Biochemist: One glutamate is the only acid in a site rich in alanine, proline and aromatic rings. It belongs to our target, a DUF952 domain-containing protein from a Chloroflexota bacterium.

The target sequence is: MSRAPILHLTRAEAFRGLAEGEPLRPASLAAEGFIHCTATAEVLLAVANAFYREAPGEFLVLVIDPDRLAAPLKHEPPAPPPPAGHPLAGRLFPHIYGPLNRDAIVAVRAARRAPDGTFLAV

The starting binder, a nanobody, is: QVQLVESGGGVVQPGRSLRLSCAASGFTISTYTMGWYRQAPGKQRELVASIVSYSDRTNYADSVKGRFTISRDNSKNTMYLQMNSLKPEDTAVYYCATFNGWFGDDVAYWGQGTQVTVSS

Modelled complex:
């Protein structure tokens, strides 16, 4: 029995710069203790456009099998919380409490962006 | 419009203390994880300390644990770094940062930096 995959948005440069087998350690891991993920591409797209539209460069979507994670997975409210009335308010998000082992990543997709930075597909 | 302004840097002797301040405008500091980074000459910028959104939970680089303390004063919308027992290896430009911890691994906004020099 497999659980549905979870998704993580990362800069292509950061991911491609990892040595073979090196786990992913996003800045949030050091700063907050966990890696931010979403349960669906629809939610990921909404958050990418809310928070990353002005961030330059290429982004990748890491498709993660939660049954392969070496680190604990928790479902928690987002931090920071969305503004009151936002469609994402009250949702729980998957958080990986440790480095992301490479063998948990089952697919890598390129996020598609418009020239103005708007995320069109993930 | 988000703005982060660092202050409190200077030149001090080893063993002395400094307190850095990061005044924020355009957002409420308690709603974001914030941190201090530093960059020594010829080195990459590194996380020194962080304080997690909506909590008093903090994290420190091993090299500063027990010597540095991060804090924030929500009434002044200001974050601080108390740096005690300073060593020459603490010499760096110190940057205040906010984290966009929704996704990815990026700092969302940087301050301009303040120089700290510990001279023997």

Numbering runs sequentially along each chain, without an antibody scheme. How do the two meet?

Structural biologist: Every structure and binding outcome here is a computer prediction, not a measurement. That glutamate, the target's Glu32, and its neighbor Ala31 meet the binder's Thr33 in CDR1 and Ser50, Arg57 and Asn59 in CDR2. In CDR3, Trp102 and Phe103 lie against hydrophobic target residues, while Asp106 forms a salt bridge with the target's Arg11.

Biochemist: What does substituting the binder's Phe103 to Gly do?

Structural biologist: It gives a predicted gain and becomes the best design so far. The ring's packing against the target's Leu9, Val47 and Tyr52 goes, and glycine only grazes the surface. However, the binder's Trp102 gains contact with the target's Ala50 and a backbone hydrogen bond to Ala79. Removing bulk may let the loop settle better.

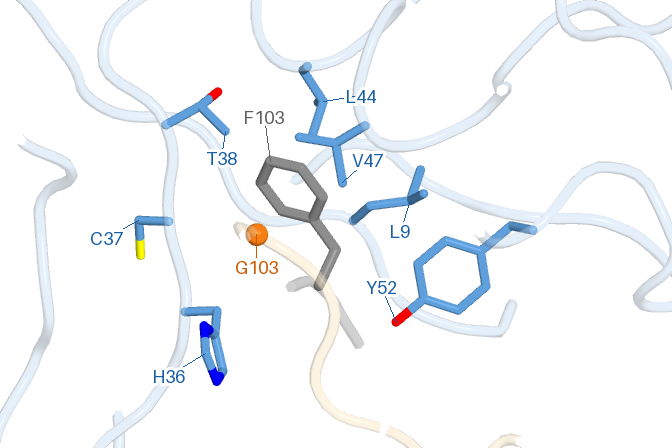
Phe103 to Gly, with the old side chain gray, the new residue orange, and target residues including Leu9, Val47 and Tyr52 blue. These views use one predicted model apiece and draw its polar contacts as dashes; the text follows the consensus of the predictions, so the two can differ.

Biochemist: On that background, what about Tyr32 to Leu in CDR1, with Ser50 to Leu?

Structural biologist: The pair is computed to be strongly unfavorable. Tyr32 rests against the target's Phe51 and Pro80, and Ser50 hydrogen-bonds to its Ala31 backbone. The mutant cannot be placed reliably on the target, so its contacts are unknown, and neither substitution can be blamed alone.

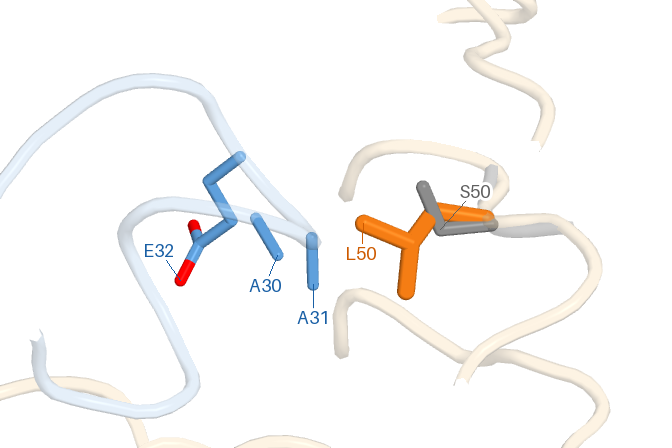
Ser50 to Leu, overlaid on the earlier design's pose, beside the target's Ala30, Ala31 and Glu32.

Biochemist: And Arg57 to Lys, together with Phe99 to Trp in CDR3?

Structural biologist: That mutant is predicted to weaken binding. Lysine loses arginine's hydrogen bond to the target's Glu32 backbone, while tryptophan covers the target's Ala27 and Ala31 much as phenylalanine does. Either the shorter reach or the larger ring could be responsible.

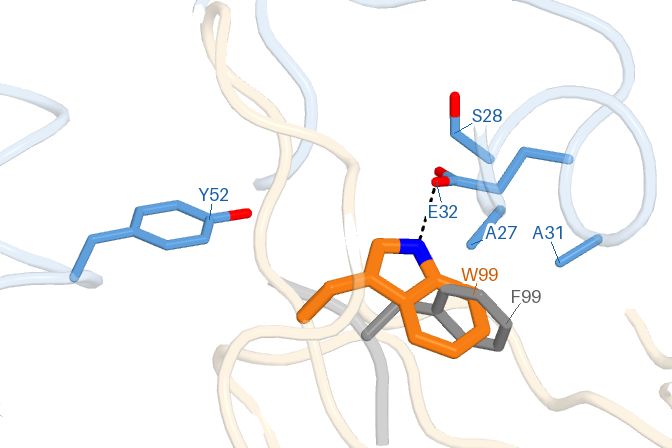
Phe99 to Trp near the target's Ala27, Ser28, Ala31 and Glu32.

Biochemist: How does Ser50 to Asp fare by itself?

Structural biologist: It brings a large predicted loss, with no dependable binding pose. Serine's hydroxyl can donate a hydrogen bond to the target's Ala31 backbone. Aspartate normally cannot, and I infer that a larger, charged group suits this close contact poorly.

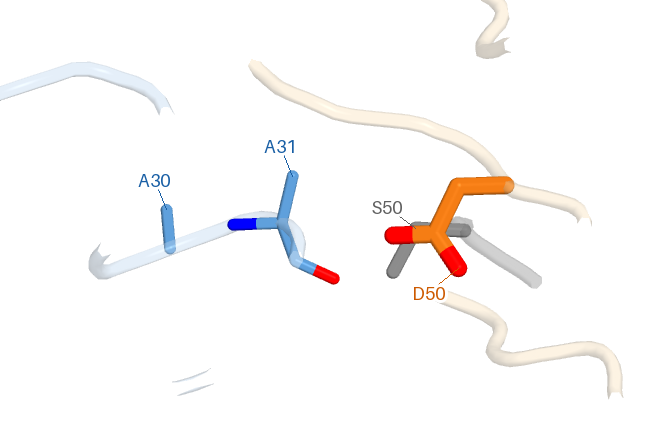
Ser50 to Asp beside the target's Ala30 and Ala31.

Biochemist: What happens with Asp106 to Glu in CDR3?

Structural biologist: This is predicted to strengthen binding, and it is carried forward. Both acids pair with the target's Arg11 and touch its Tyr52. The extra methylene may preserve that salt bridge while letting the loop shift, since the binder's Trp102 now also reaches the target's Ala46 and Pro81.

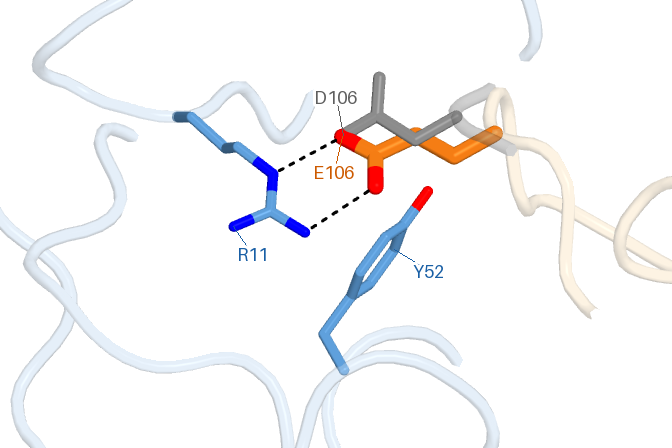
Asp106 to Glu with the target's Arg11 and Tyr52.

Biochemist: In the same loop, what about Trp102 to Tyr?

Structural biologist: The substitution is computed to be unfavorable. Tryptophan fills a target pocket lined by Val47, Phe51, Leu88, Phe93 and several prolines. Tyrosine keeps much of that packing but misses the target's Ala46, Ala50, Pro81 and His86, suggesting that a single ring is too small.

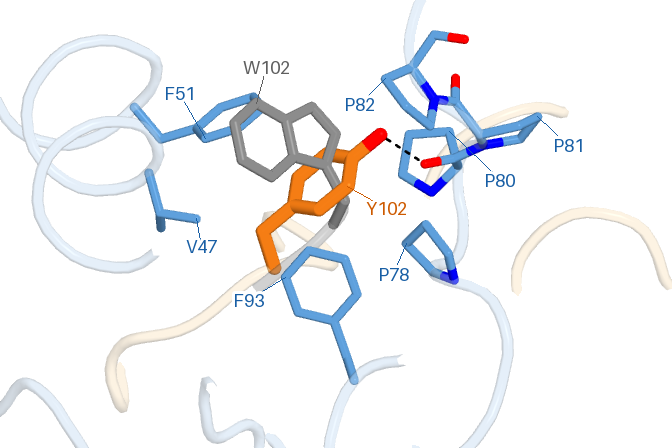
Trp102 to Tyr among the target's Val47, Phe51, Pro78, Pro82 and Phe93.

Biochemist: And Trp102 to Asp?

Structural biologist: A predicted loss follows. Aspartate finds hydrogen bonds to the target's His36, His95 and Ala79 backbone, but of the former packing partners only Phe93 remains. Those polar contacts apparently do not repay the lost hydrophobic burial.

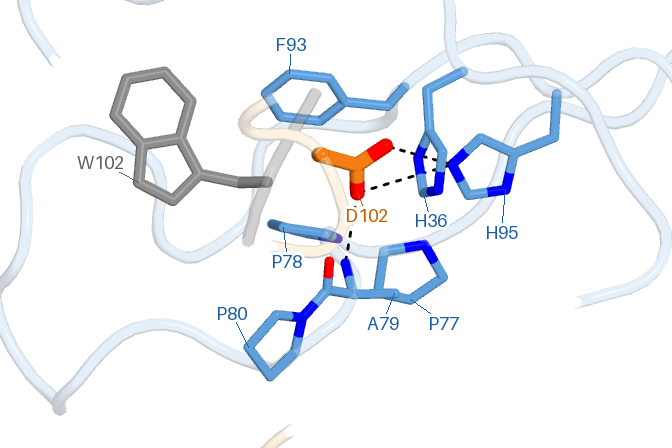
Trp102 to Asp near the target's His36, Ala79, Phe93 and His95.

Biochemist: Two residues along the binder, what does Gly104 to Ser do?

Structural biologist: It is computed to be favorable, joining Gly103 and Glu106 in the best design so far. Serine keeps glycine's backbone hydrogen bond to the target's His36, lies against Phe51 and Tyr52, and hydrogen-bonds to that tyrosine. There seems to be room for a small polar side chain.

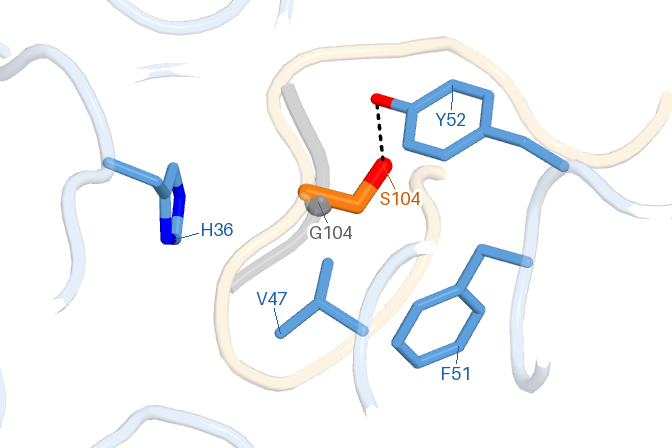
Gly104 to Ser beside the target's His36, Phe51 and Tyr52.

Biochemist: With that serine present, how about Gly103 to Tyr?

Structural biologist: Binding is predicted to weaken. Tyrosine hydrogen-bonds to the target backbone at Leu9 and His36 and packs widely, whereas glycine offers just a backbone bond to His36. But the binder's Trp102 loses the target's Ala46 and Ala50, along with its backbone bond to Pro80. The new ring may gain its contacts at its neighbor's expense.

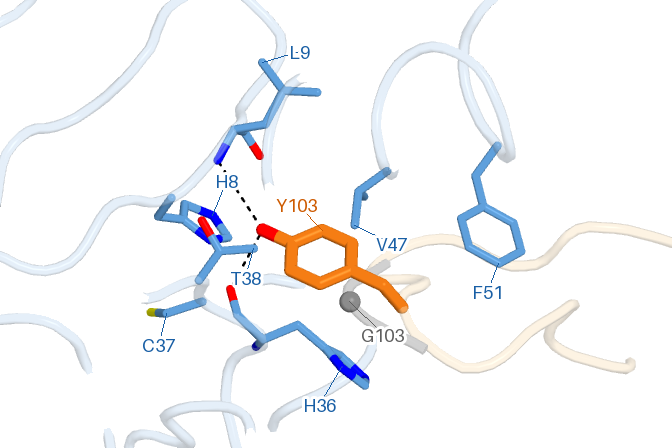
Gly103 to Tyr among the target's Leu9, His36, Cys37, Thr38 and Val47.

Biochemist: What does Trp102 to Tyr do in the binder that carries Ser104?

Structural biologist: Here the predicted loss is large. Tyrosine again covers less of the pocket, now missing the target's Pro82 too, and the binder's Ser104 loses its hold on the target's His36 and Phe51. The tryptophan may help position the residues that follow it.

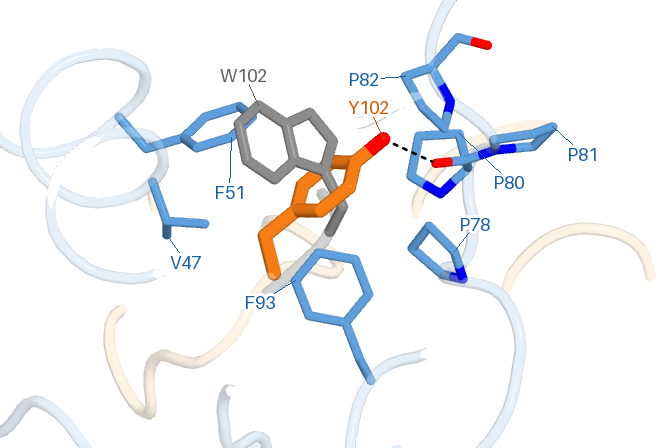
Trp102 to Tyr in the Ser104 background, near the target's Val47, Phe51, Pro82 and Phe93.

Biochemist: Suppose Ser53 to Gly, in CDR2, accompanies Gly103 to Tyr?

Structural biologist: Together they are computed to be unfavorable. Position 53 only brushes the target near Ala79 with either residue. Tyrosine again lodges against the target's His36, Cys37 and Thr38, while the binder's Trp102 loses the target's Ala46 and Ala50. This resembles the tyrosine mutant alone, leaving the effect of Gly53 unclear.

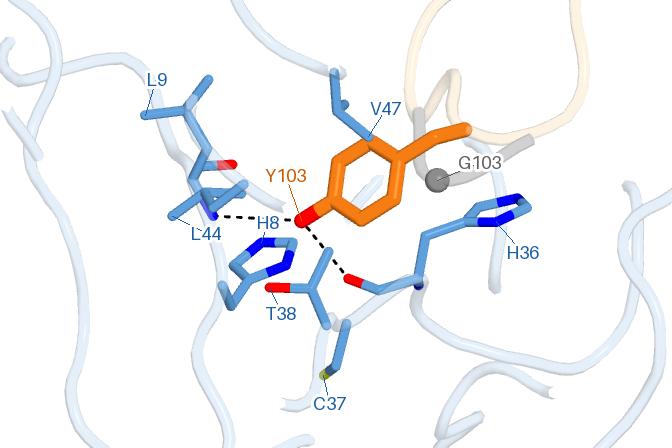
Gly103 to Tyr in the double mutant, with the target's His36, Cys37, Thr38 and Val47.

Biochemist: What about Asp105 to Asn in CDR3?

Structural biologist: Predicted binding is essentially unchanged, so the best design so far keeps aspartate. Both residues hydrogen-bond to the target's Ser28 and His36 backbone. Asparagine trades a hydrogen bond with the target's His8 for packing, and its backbone adds bonds to Ala27 and Tyr52. The negative charge seems dispensable.

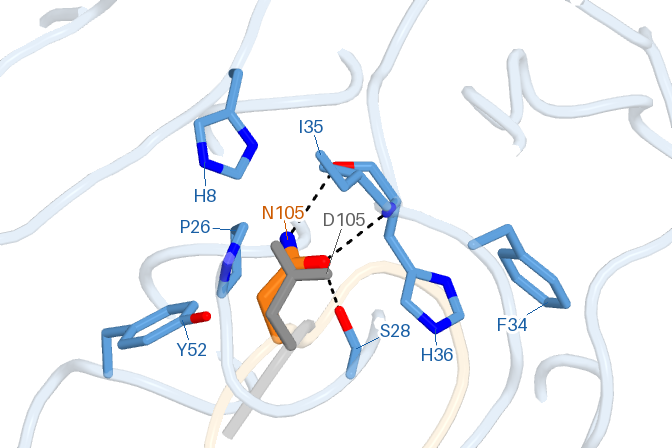
Asp105 to Asn near the target's His8, Pro26, Ser28 and His36.

Biochemist: And Asp105 to Asn combined with Val107 to Pro in the same loop?

Structural biologist: That combination yields a predicted gain, and both substitutions are kept. Asn105 now hydrogen-bonds to the target's His8 as well as packing there. Valine has no lasting target contact, and proline merely skims the target's Ala27. Since asparagine alone is neutral, proline appears to matter, alone or in partnership, perhaps by restricting the loop's shape.

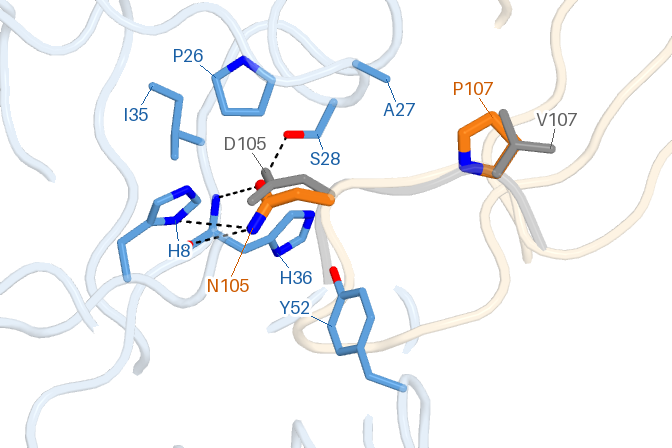
Asp105 to Asn and Val107 to Pro, with the target's His8, Ala27, Ser28 and His36.

Biochemist: How does that binder respond to Gly101 to Ala?

Structural biologist: With a predicted loss. Glycine sits lightly by the target's Phe51, and the added methyl presses against that ring. Meanwhile, the neighboring Trp102 in CDR3 loses the target's Ala46. The contacts change little, so I can only suggest that the loop needs glycine's backbone freedom.

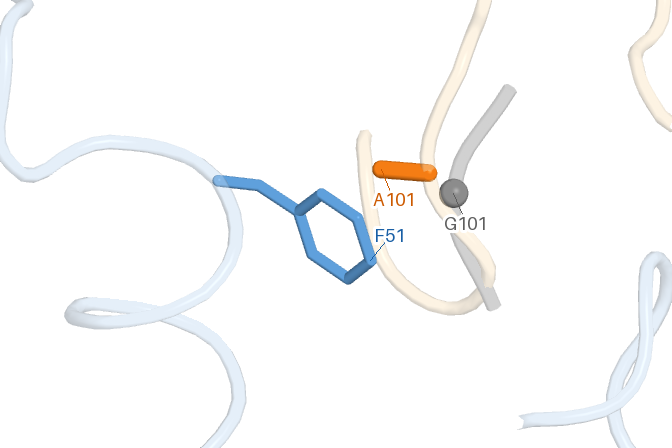
Gly101 to Ala beside the target's Phe51.

Biochemist: What about Phe99 to Leu, near the start of CDR3?

Structural biologist: It is predicted to weaken binding sharply. Phenylalanine spans Ala27, Ser28, Ala31 and Glu32 on a target helix, and leucine keeps all but Ala27. The binder's Glu106 also parts from the target's Tyr52. A flat ring may cover this helix better, though the contacts hardly explain so large an effect.

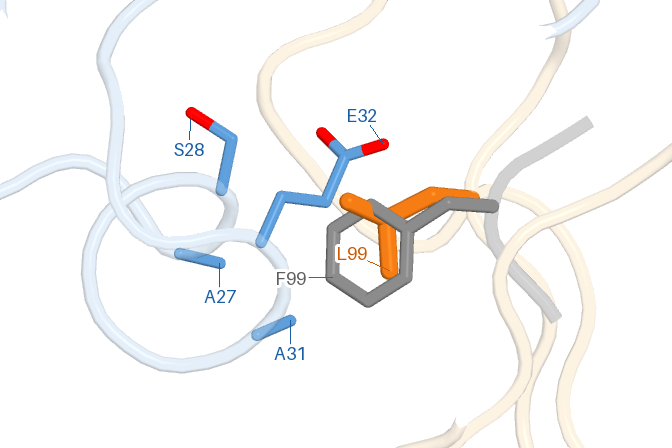
Phe99 to Leu against the target's Ala27, Ser28, Ala31 and Glu32.

Biochemist: Over in CDR1, what does Thr33 to Asp do?

Structural biologist: That is computed to be highly unfavorable. Threonine nestles against the target's Ala31 and Glu32. Aspartate loses the alanine contact and puts a negative charge beside the glutamate, so repulsion is the likely cause.

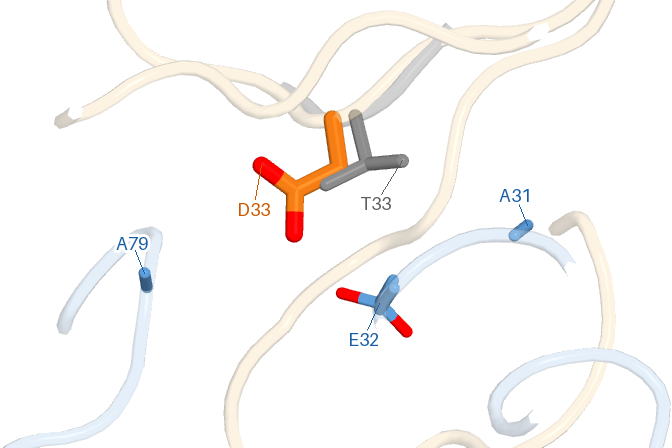
Thr33 to Asp near the target's Ala31, Glu32 and Ala79.

Biochemist: What if the binder's starting residue returns, with Gly103 to Phe?

Structural biologist: The reversal gives a predicted loss. The ring sits against the target's Val47, Phe51 and Phe93, where glycine makes little contact. Yet the binder's Trp102 loses the target's Ala46, and the binder's Val52 and Phe99 lose its Glu32. Bulk here again seems to disturb packing elsewhere.

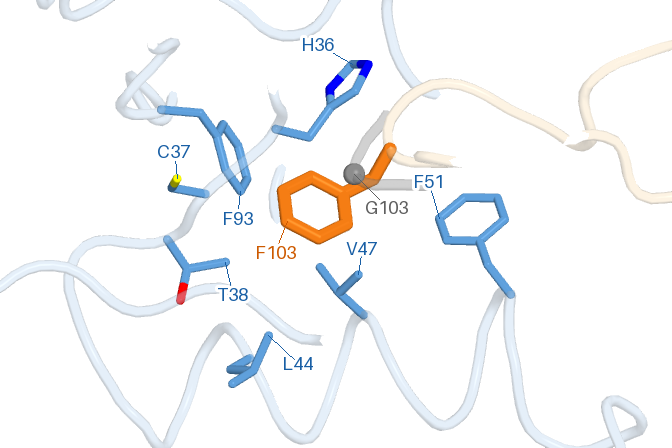
Gly103 to Phe among the target's His36, Val47, Phe51 and Phe93.

Biochemist: And Gly103 to Tyr with Asn105 to Thr?

Structural biologist: This mutant is predicted to weaken binding. Tyrosine adds hydrogen bonds to the target backbone at Leu9 and His36, but the binder's Trp102 again loses the target's Ala46. Threonine keeps the backbone pairing with the target's Ala27 and Ser28 while giving up His8 and Pro26. The two contributions cannot be separated.

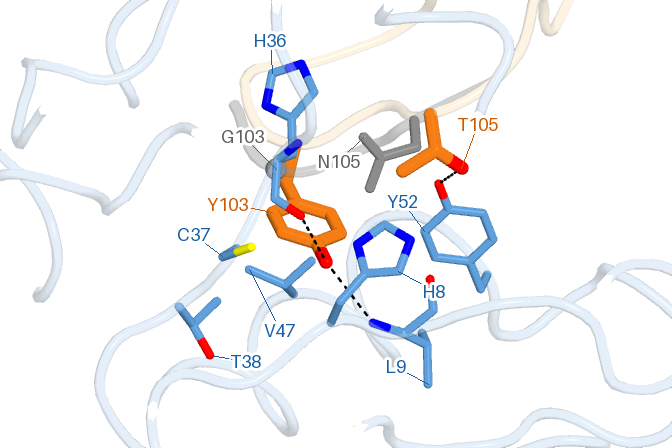
Gly103 to Tyr and Asn105 to Thr, with the target's His8, Leu9, His36 and Tyr52.

Biochemist: Which design comes out best overall?

Structural biologist: The one carrying Phe103 to Gly, Gly104 to Ser, Asp105 to Asn, Asp106 to Glu and Val107 to Pro, all in CDR3. It shows a large predicted gain over the start, although confidence in its modelled interface is only moderate.

Its sequence is: QVQLVESGGGVVQPGRSLRLSCAASGFTISTYTMGWYRQAPGKQRELVASIVSYSDRTNYADSVKGRFTISRDNSKNTMYLQMNSLKPEDTAVYYCATFNGWGSNEPAYWGQGTQVTVSS

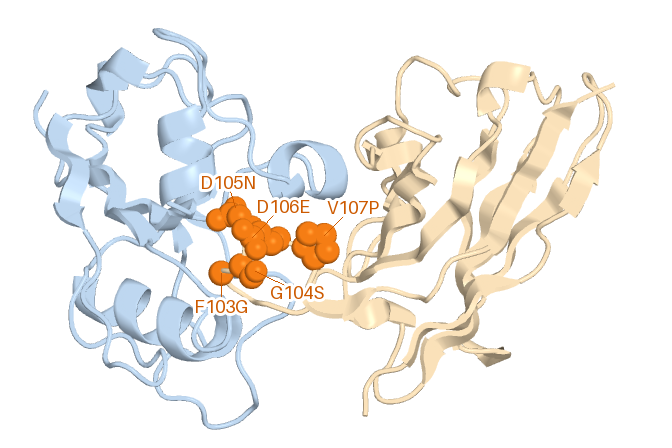
The whole final complex, with the target pale blue, the binder pale orange, and side chains that differ from the start as orange spheres.

Biochemist: So what does this target want from a binder?

Structural biologist: The predictions favor two aromatic anchors: tryptophan at binder position 102, in the pocket around the target's Val47, Phe51 and Phe93, and phenylalanine at 99, across the helix bearing Ala31. They favor glycine on both sides of the tryptophan, a small hydroxyl at 104, and glutamate at 106 to meet the target's Arg11. At 105, aspartate or asparagine can supply hydrogen bonds to the target's Ser28 and His36, with asparagine plus proline at 107 the preferred combination.

Around the target's Ala31 and Glu32, they favor keeping the binder's small, neutral Thr33 and Ser50, and avoiding aspartate at either. The case for the binder's Tyr32 and Arg57 is less certain, since each changes only in a double mutant. They also disfavor smaller replacements for the anchors and aromatic rings at 103, where extra contacts appear to cost the neighboring tryptophan part of its fit.